# Substitutions in a minibinder against an N4 Gp49/Sf6 gene 66 family phage protein

The target was a phage protein of the N4 Gp49/phage Sf6 gene 66 family, or possibly one domain of it.

Target sequence: MKTLTKTYLENLIEKSEYIRHENSTLTICVLTLKSGFVVTGESACISPENFDAQIGREIAYNNAFEKLWQLEGYRQKALGQP

Starting binder: SNAKNLSPAQLAANQQILKFEMQHMFLHLKRDLKETGDEAQARANFEDIKKLSLELMDILGISEKDAAAQALFAKTARKFPELLAEHEEEKAAQ

Predicted structure:
Amino acid sequence: MKTLTKTYLENLIEKSEYIRHENSTLTICVLTLKSGFVVTGESACISPENFDAQIGREIAYNNAFEKLWQLEGYRQKALGQP
Amino acid sequence: SNAKNLSPAQLAANQQILKFEMQHMFLHLKRDLKETGDEAQARANFEDIKKLSLELMDILGISEKDAAAQALFAKTARKFPELLAEHEEEKAAQ
Repeated sequence: MKTLTKTYLENLIEKSEYIRHENSTLTICVLTLKSGFVVTGESACISPENFDAQIGREIAYNNAFEKLWQLEGYRQKALGQP
Repeated sequence: SNAKNLSPAQLAANQQILKFEMQHMFLHLKRDLKETGDEAQARANFEDIKKLSLELMDILGISEKDAAAQALFAKTARKFPELLAEHEEEKAAQ
């Protein structure tokens, strides 16, 4: 079983893409993994004055990345990855 | 339970709103701390995040006992001392 670290999980990512909805505070991060599996994360805020494009991307990325901890942990246990 | 008798779908949507708002406030705090170096202001801002998040929960009809909301508060409370520790390490490296 591989030790789950941030660096290990980052190495699973093939590419990161961001989608902005121009008339909203919505940002979507799409992480394509080297396996071809795709995870997404989102960000939005109620108050447009709190919106910042870089912060929105960072939140969306972090929310997508959080899914990798559970997905990879499950994959290693369920599929017999030592 | 549901403080405003929210359907499961309504509750899930409102939990997502709370999550996003808390994340935005925290990253703004992080950026402000990095730009100013003002830890006292960062601590005050963190207390404001907790207060504003509770007010938002009340507006959204999310119970104080809601497990998802409690997890969000716990996660944020853990991240703040980590942020301060990272800040102190960066100062020491200068």

All structures and binding outcomes here were computed, and none was measured.

Variant 1. F20Q replaced a phenylalanine in binder helix 1 that lay against target E42, S43 and A44. Predicted affinity fell relative to the starting design, the first reference. The variant could not be placed reliably, perhaps because a polar amide covered this surface poorly.

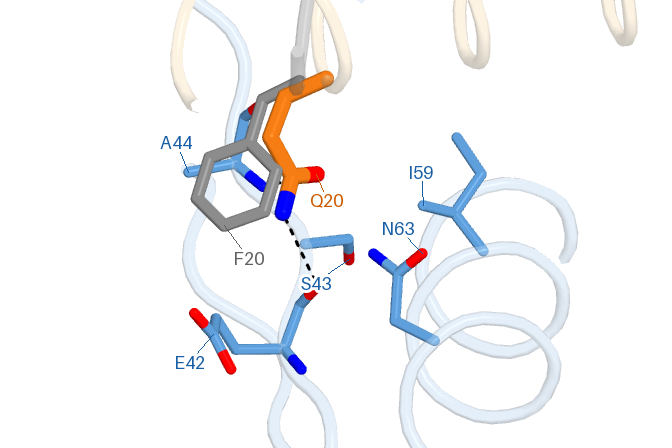
F20Q near target E42, S43 and A44, with the old side chain gray, the new one orange and target residues blue. Each close-up shows one of several predicted models, with close polar atoms joined by dashes; the text follows the consensus of the predictions, so the two can differ.

Variant 2. F20G removed the same ring from target E42, S43 and A44, leaving no side chain. The result was a predicted loss. No dependable complex emerged; glycine probably gave up nonpolar contact and may have loosened the helix.

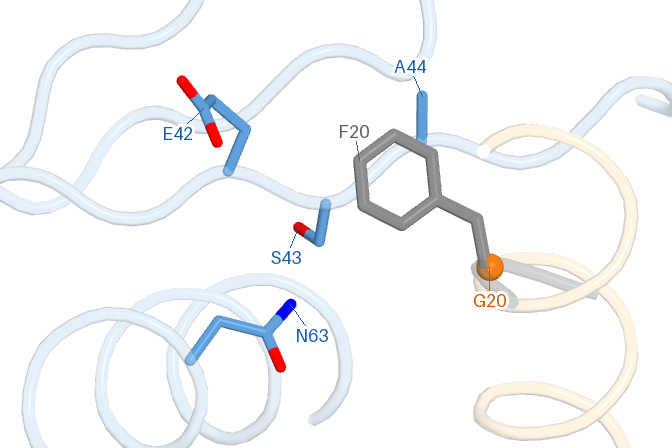
F20G with target E42, S43, A44 and N63.

Variant 3. H28L changed a helix 1 histidine that hydrogen-bonded to the backbone of target N50 and touched I55. Computed binding went down. The binder's placement was uncertain, but a leucine side chain cannot form that hydrogen bond, a likely cost.

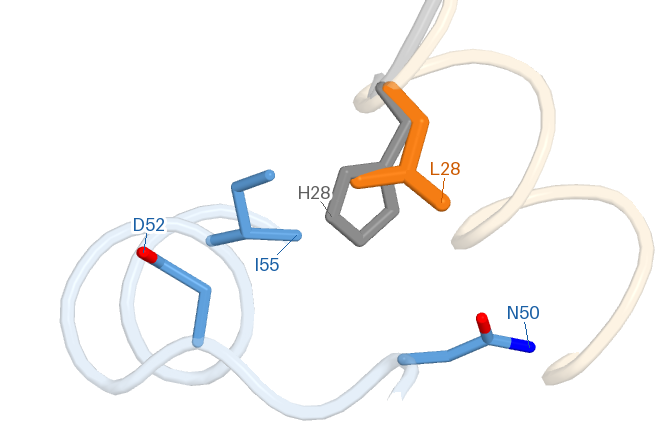
H28L overlaid on the reference pose, with target N50, D52 and I55.

Variant 4. H24Y substituted the helix 1 histidine resting on target A44, C45 and I59. Predicted affinity rose sharply, and this variant became the reference. Tyrosine kept those contacts and added target F51 and I55, suggesting that its longer side chain filled a largely hydrophobic pocket more completely.

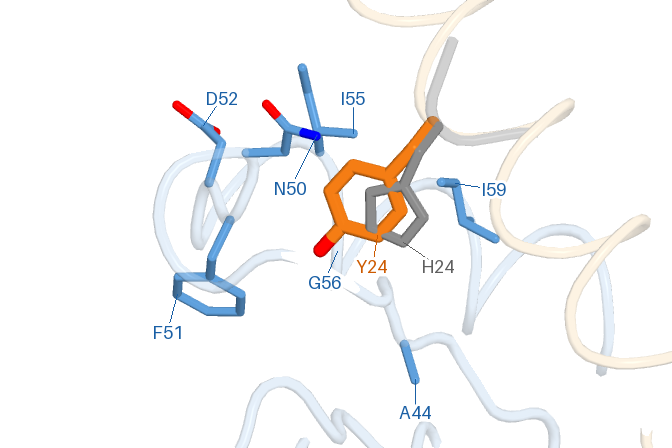
H24Y among target A44, F51, D52, I55 and I59.

Variant 5. Y24W enlarged the ring that contacted target A44, C45, F51, I55 and I59. This was expected to be a much weaker binder. Tryptophan added contacts with target D52 and G56 and a hydrogen bond to the A44 backbone, but binder H28 lost its bond to target N50. The extra bulk may have disturbed the neighboring fit.

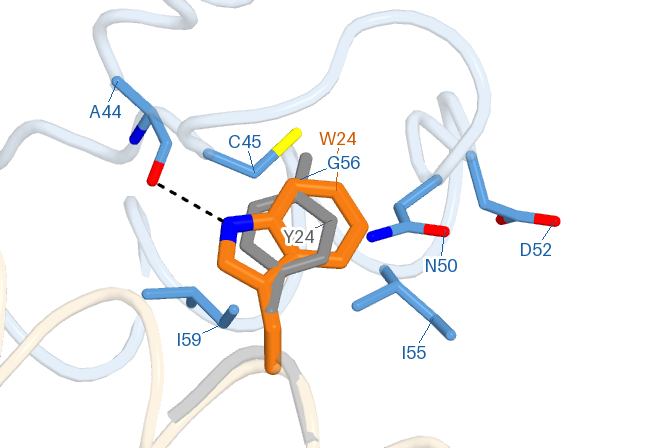
Y24W with target A44, N50, D52 and G56.

Variant 6. L27I exchanged a helix 1 leucine, which touched target I55, E58 and I59, for its isomer. Computed binding dropped steeply. Isoleucine met the same residues, yet binder Y24 lost contact with target F51. Branching next to the backbone may have made it harder for the helix to sit close.

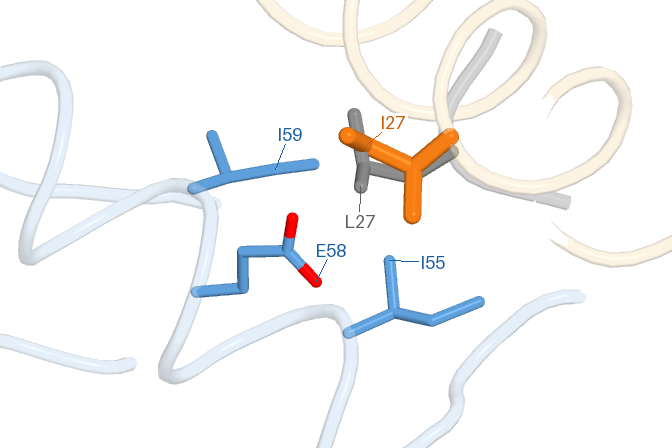
L27I beside target I55, E58 and I59.

Variant 7. R31A shortened a helix 1 arginine that formed a salt bridge with target D52 and leaned on I55. Predicted affinity fell. The binder adopted another pose, with A31 only grazing target I46, so the charge pair had probably helped orient it.

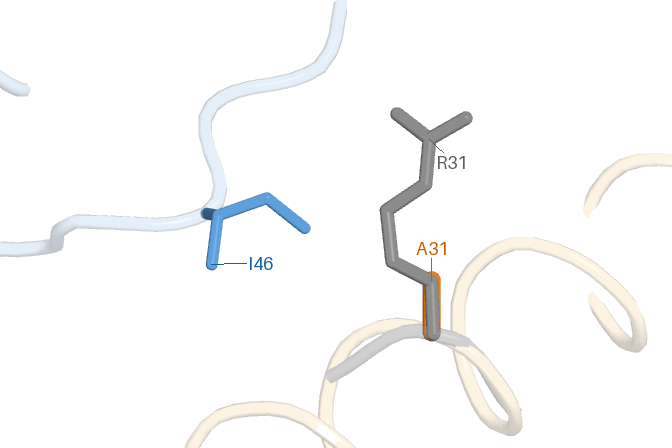
R31A near target I46, with the reference binder overlaid on the variant's pose.

Variant 8. Y24F removed the hydroxyl from the ring lying among target A44, C45, F51, I55 and I59. A large predicted loss followed. Phenylalanine retained these partners and added target S43 and G56, so the contacts did not explain the result. The hydroxyl itself appeared to matter.

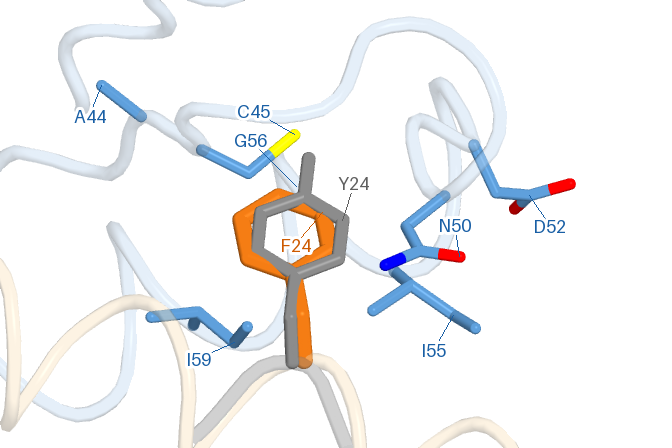
Y24F with target A44, C45, D52, I55 and I59.

Variant 9. Y24M put a flexible chain in place of the ring contacting target A44, C45, F51, I55 and I59. Computed binding went down substantially. The pose changed and methionine found no consistent partner, suggesting that hydrophobicity alone was insufficient here.

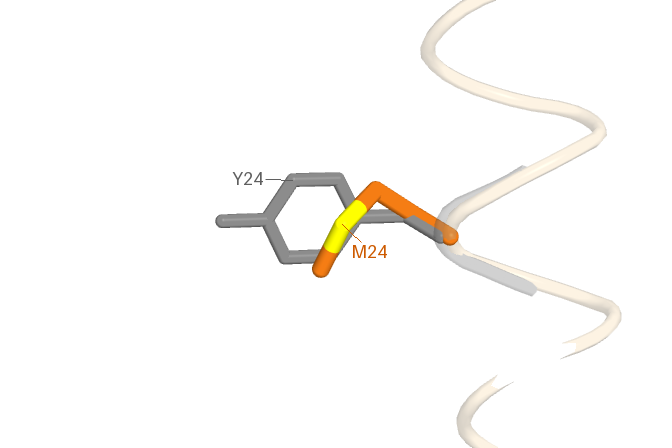
Y24M with the reference binder overlaid on the variant's pose and no target residue near enough to draw.

Variant 10. F20S placed a small polar residue where phenylalanine had covered target E42, S43 and A44. The variant was expected to be a weaker binder. Serine touched target A44 and hydrogen-bonded to its backbone, and binder Y24 gained a bond to the target D52 backbone. However, binder E21 lost contact with target C45, and binder K30 lost its salt bridge to target E58. The new bonds apparently could not offset these losses and the reduced packing.

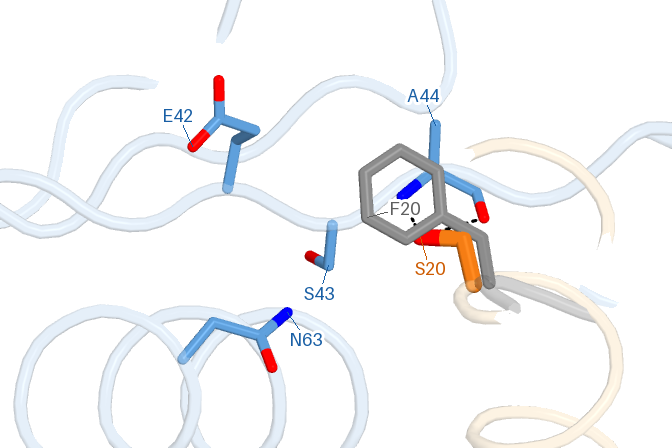
F20S beside target E42, S43 and A44.

Variant 11. E21M replaced a helix 1 glutamate that touched target C45 and I46 and hydrogen-bonded to the I46 backbone. Predicted affinity fell sharply. No reliable arrangement was found, plausibly because methionine could not replace the carboxylate as a hydrogen-bond acceptor.

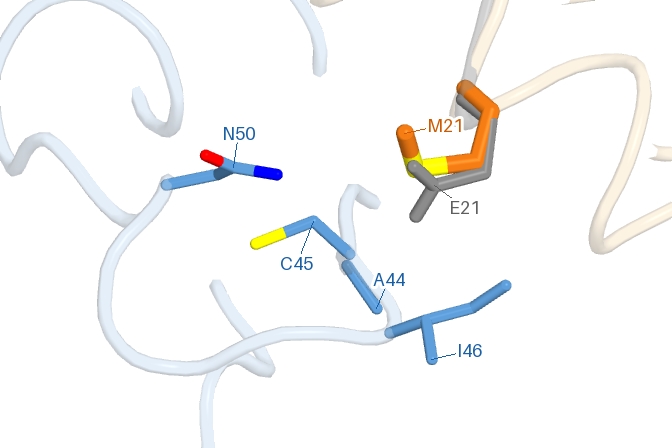
E21M overlaid on the reference pose, with target C45 and I46.

Variant 12. F20L exchanged the ring on target E42, S43 and A44 for a smaller aliphatic group. Computed binding went up, making F20L/H24Y the reference. Leucine contacted target E42 and S43. Hydrogen bonds appeared from binder Q16 to target E42 and from binder Y24 to the target D52 backbone, although binder E21 no longer touched target C45. Leucine may have preserved nonpolar cover while letting its neighbors settle.

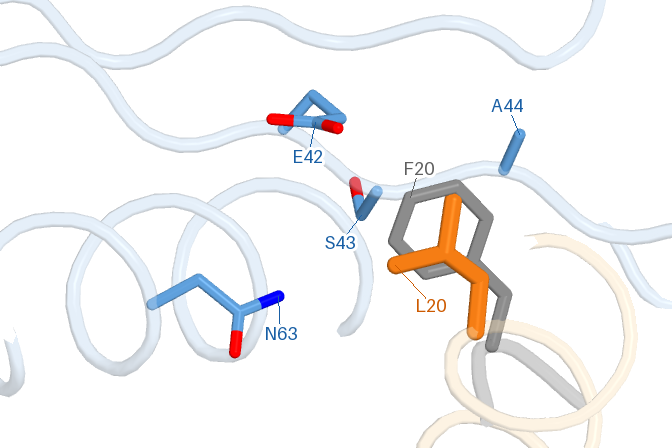
F20L with target E42, S43, A44 and N63.

Variant 13. Y24W was made again, with tyrosine now bonded to the target D52 backbone and surrounded by S43, A44, C45, F51, I55, G56 and I59. The predicted loss was large. The complex could not be modelled with confidence, consistent with an indole too bulky for this site in either background.

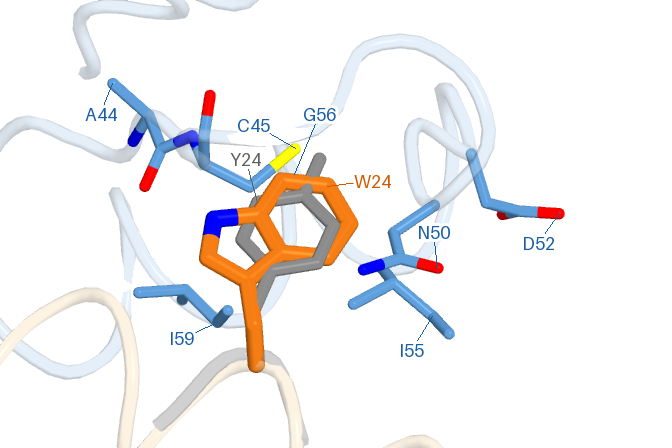
Y24W among target A44, C45, D52, I55 and I59.

Variant 14. H28S shortened the residue that bonded to the target N50 backbone and rested on I55. This was expected to be a far weaker binder. Serine only brushed target I55, and the salt bridge between binder K30 and target E58 disappeared. Though polar, serine was probably too short to reach target N50.

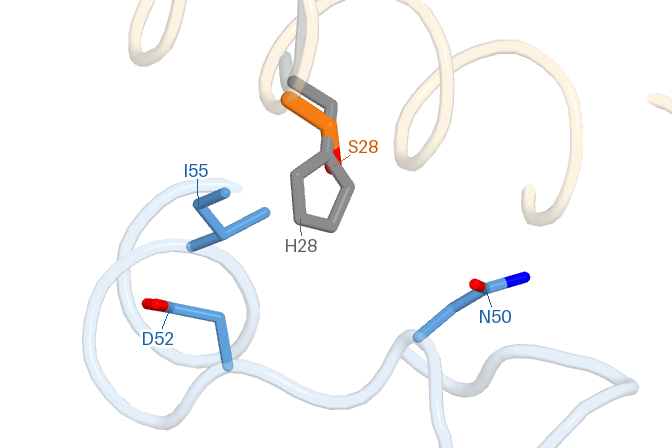
H28S near target N50, D52 and I55.

Variant 15. L27G deleted the side chain lying against target I55, E58 and I59. Predicted affinity rose, and F20L/H24Y/L27G became the reference. Glycine made only marginal contact with target I55, so new interactions did not explain the gain. Together with the isoleucine result, it suggested that space against the target helix was tight.

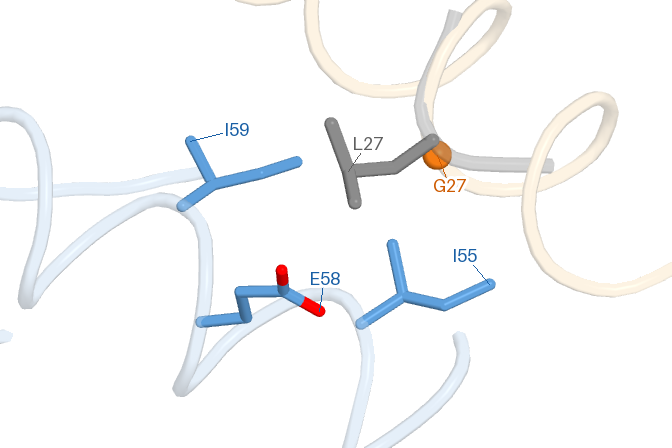
L27G facing target I55, E58 and I59.

Variant 16. E21M was repeated in this background, where glutamate touched target I46 and bonded to its backbone. Computed binding went down steeply. Once more the binder had no trustworthy placement, supporting the idea that this polar contact anchored it to the target loop.

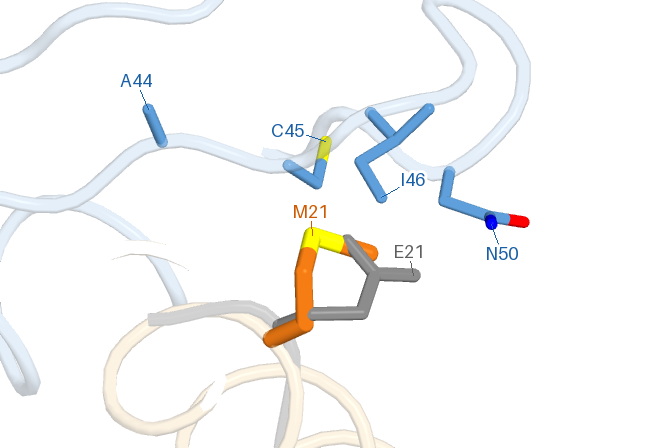
E21M overlaid on the reference pose, with target A44, C45, I46 and N50.

Variant 17. L20P replaced the leucine that now contacted target E42 and A44. It brought a large predicted loss. Proline scarcely reached target A44, and binder Q16 lost its bond to target E42. Lacking a backbone amide hydrogen, proline likely distorted helix 1 as well as reducing contact.

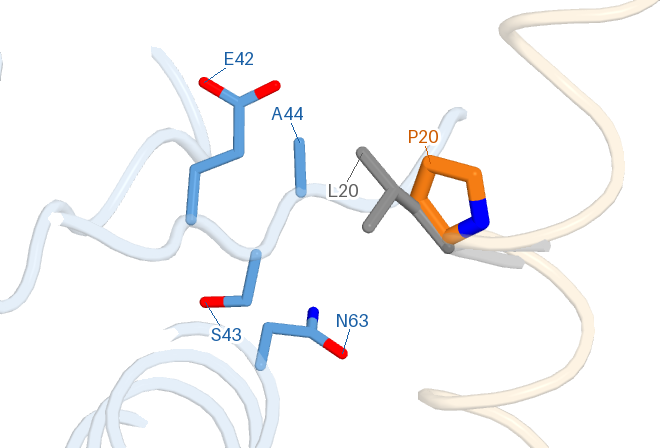
L20P beside target E42, S43 and A44.

Variant 18. L20Y put an aromatic ring where leucine met target E42 and A44. Predicted affinity was essentially unchanged, and the reference kept leucine. Tyrosine held both contacts and hydrogen-bonded to target E42, while binder Q16 lost its own bond to that residue. One bond may simply have replaced the other.

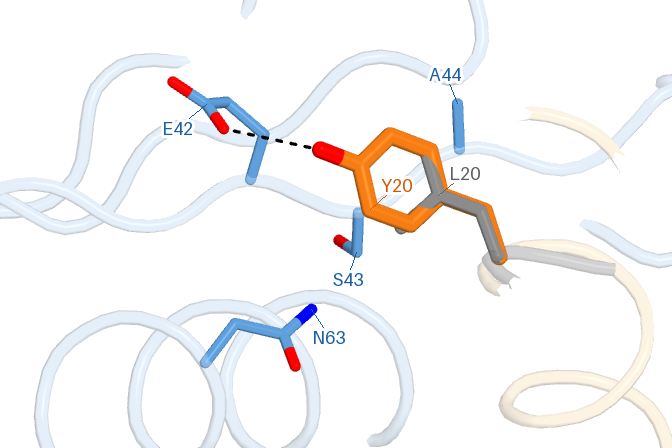
L20Y with target E42, S43 and A44.

Variant 19. K51R changed a lysine in binder helix 2 that had no persistent contact with the target. Computed binding stayed about level, and the substitution was not kept. Arginine also found no lasting partner, so this charge-preserving exchange probably left the interface undisturbed.

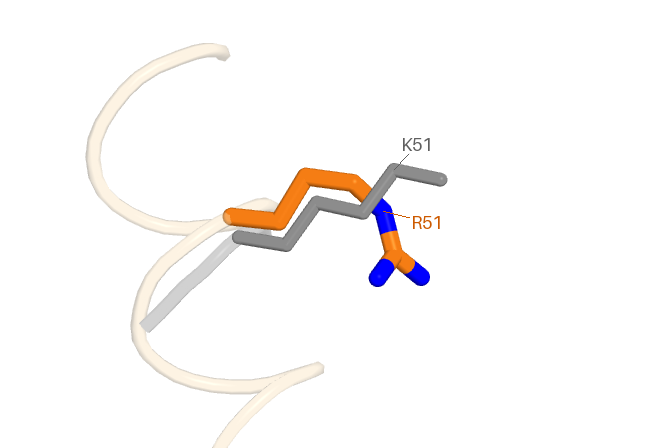
K51R, with no target residue near enough to draw.

The best design overall was variant 15, carrying F20L/H24Y/L27G. It was expected to be a much stronger binder than the starting design, and its interface was modelled with confidence.

Final binder: SNAKNLSPAQLAANQQILKLEMQYMFGHLKRDLKETGDEAQARANFEDIKKLSLELMDILGISEKDAAAQALFAKTARKFPELLAEHEEEKAAQ

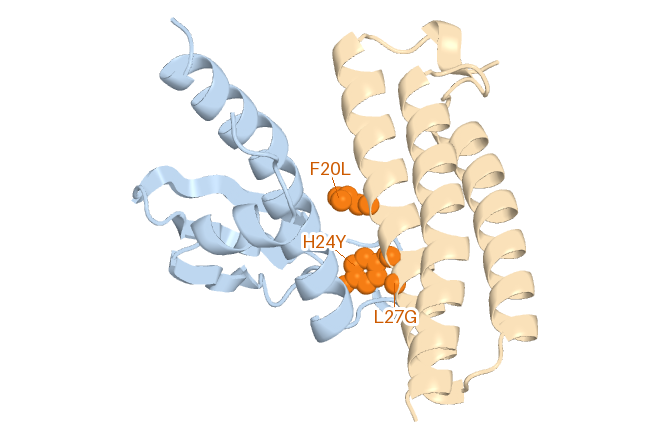
The final complex, with the target pale blue, the binder pale orange and the F20L/H24Y/L27G substitutions as orange spheres.

The predictions favored an interface carried by binder helix 1 and centered on tyrosine at position 24. This residue lay between the target's S43–C45 segment and F51, I55, G56 and I59, and bonded to the D52 backbone. Histidine, phenylalanine, tryptophan and methionine all gave much lower predicted affinity. Binder position 20 favored a substantial, mostly nonpolar side chain over target E42 and A44: leucine outdid phenylalanine, and tyrosine roughly matched leucine, whereas glycine, serine, glutamine and especially proline were disfavored. At binder position 27, the predictions preferred glycine to leucine and strongly disfavored β-branched isoleucine.

Around this core, the predictions favored keeping polar side chains long enough to reach their partners: binder E21 for the target I46 backbone, binder H28 for the target N50 backbone, and binder R31 for target D52. Every nonpolar or shorter replacement tried at these positions brought a predicted loss. Binder Q16, Q23 and K30 made further polar contacts with target E42, N63 and E58, respectively, and binder I17 and L56 covered target I46, but these positions were never varied, so their importance remained untested.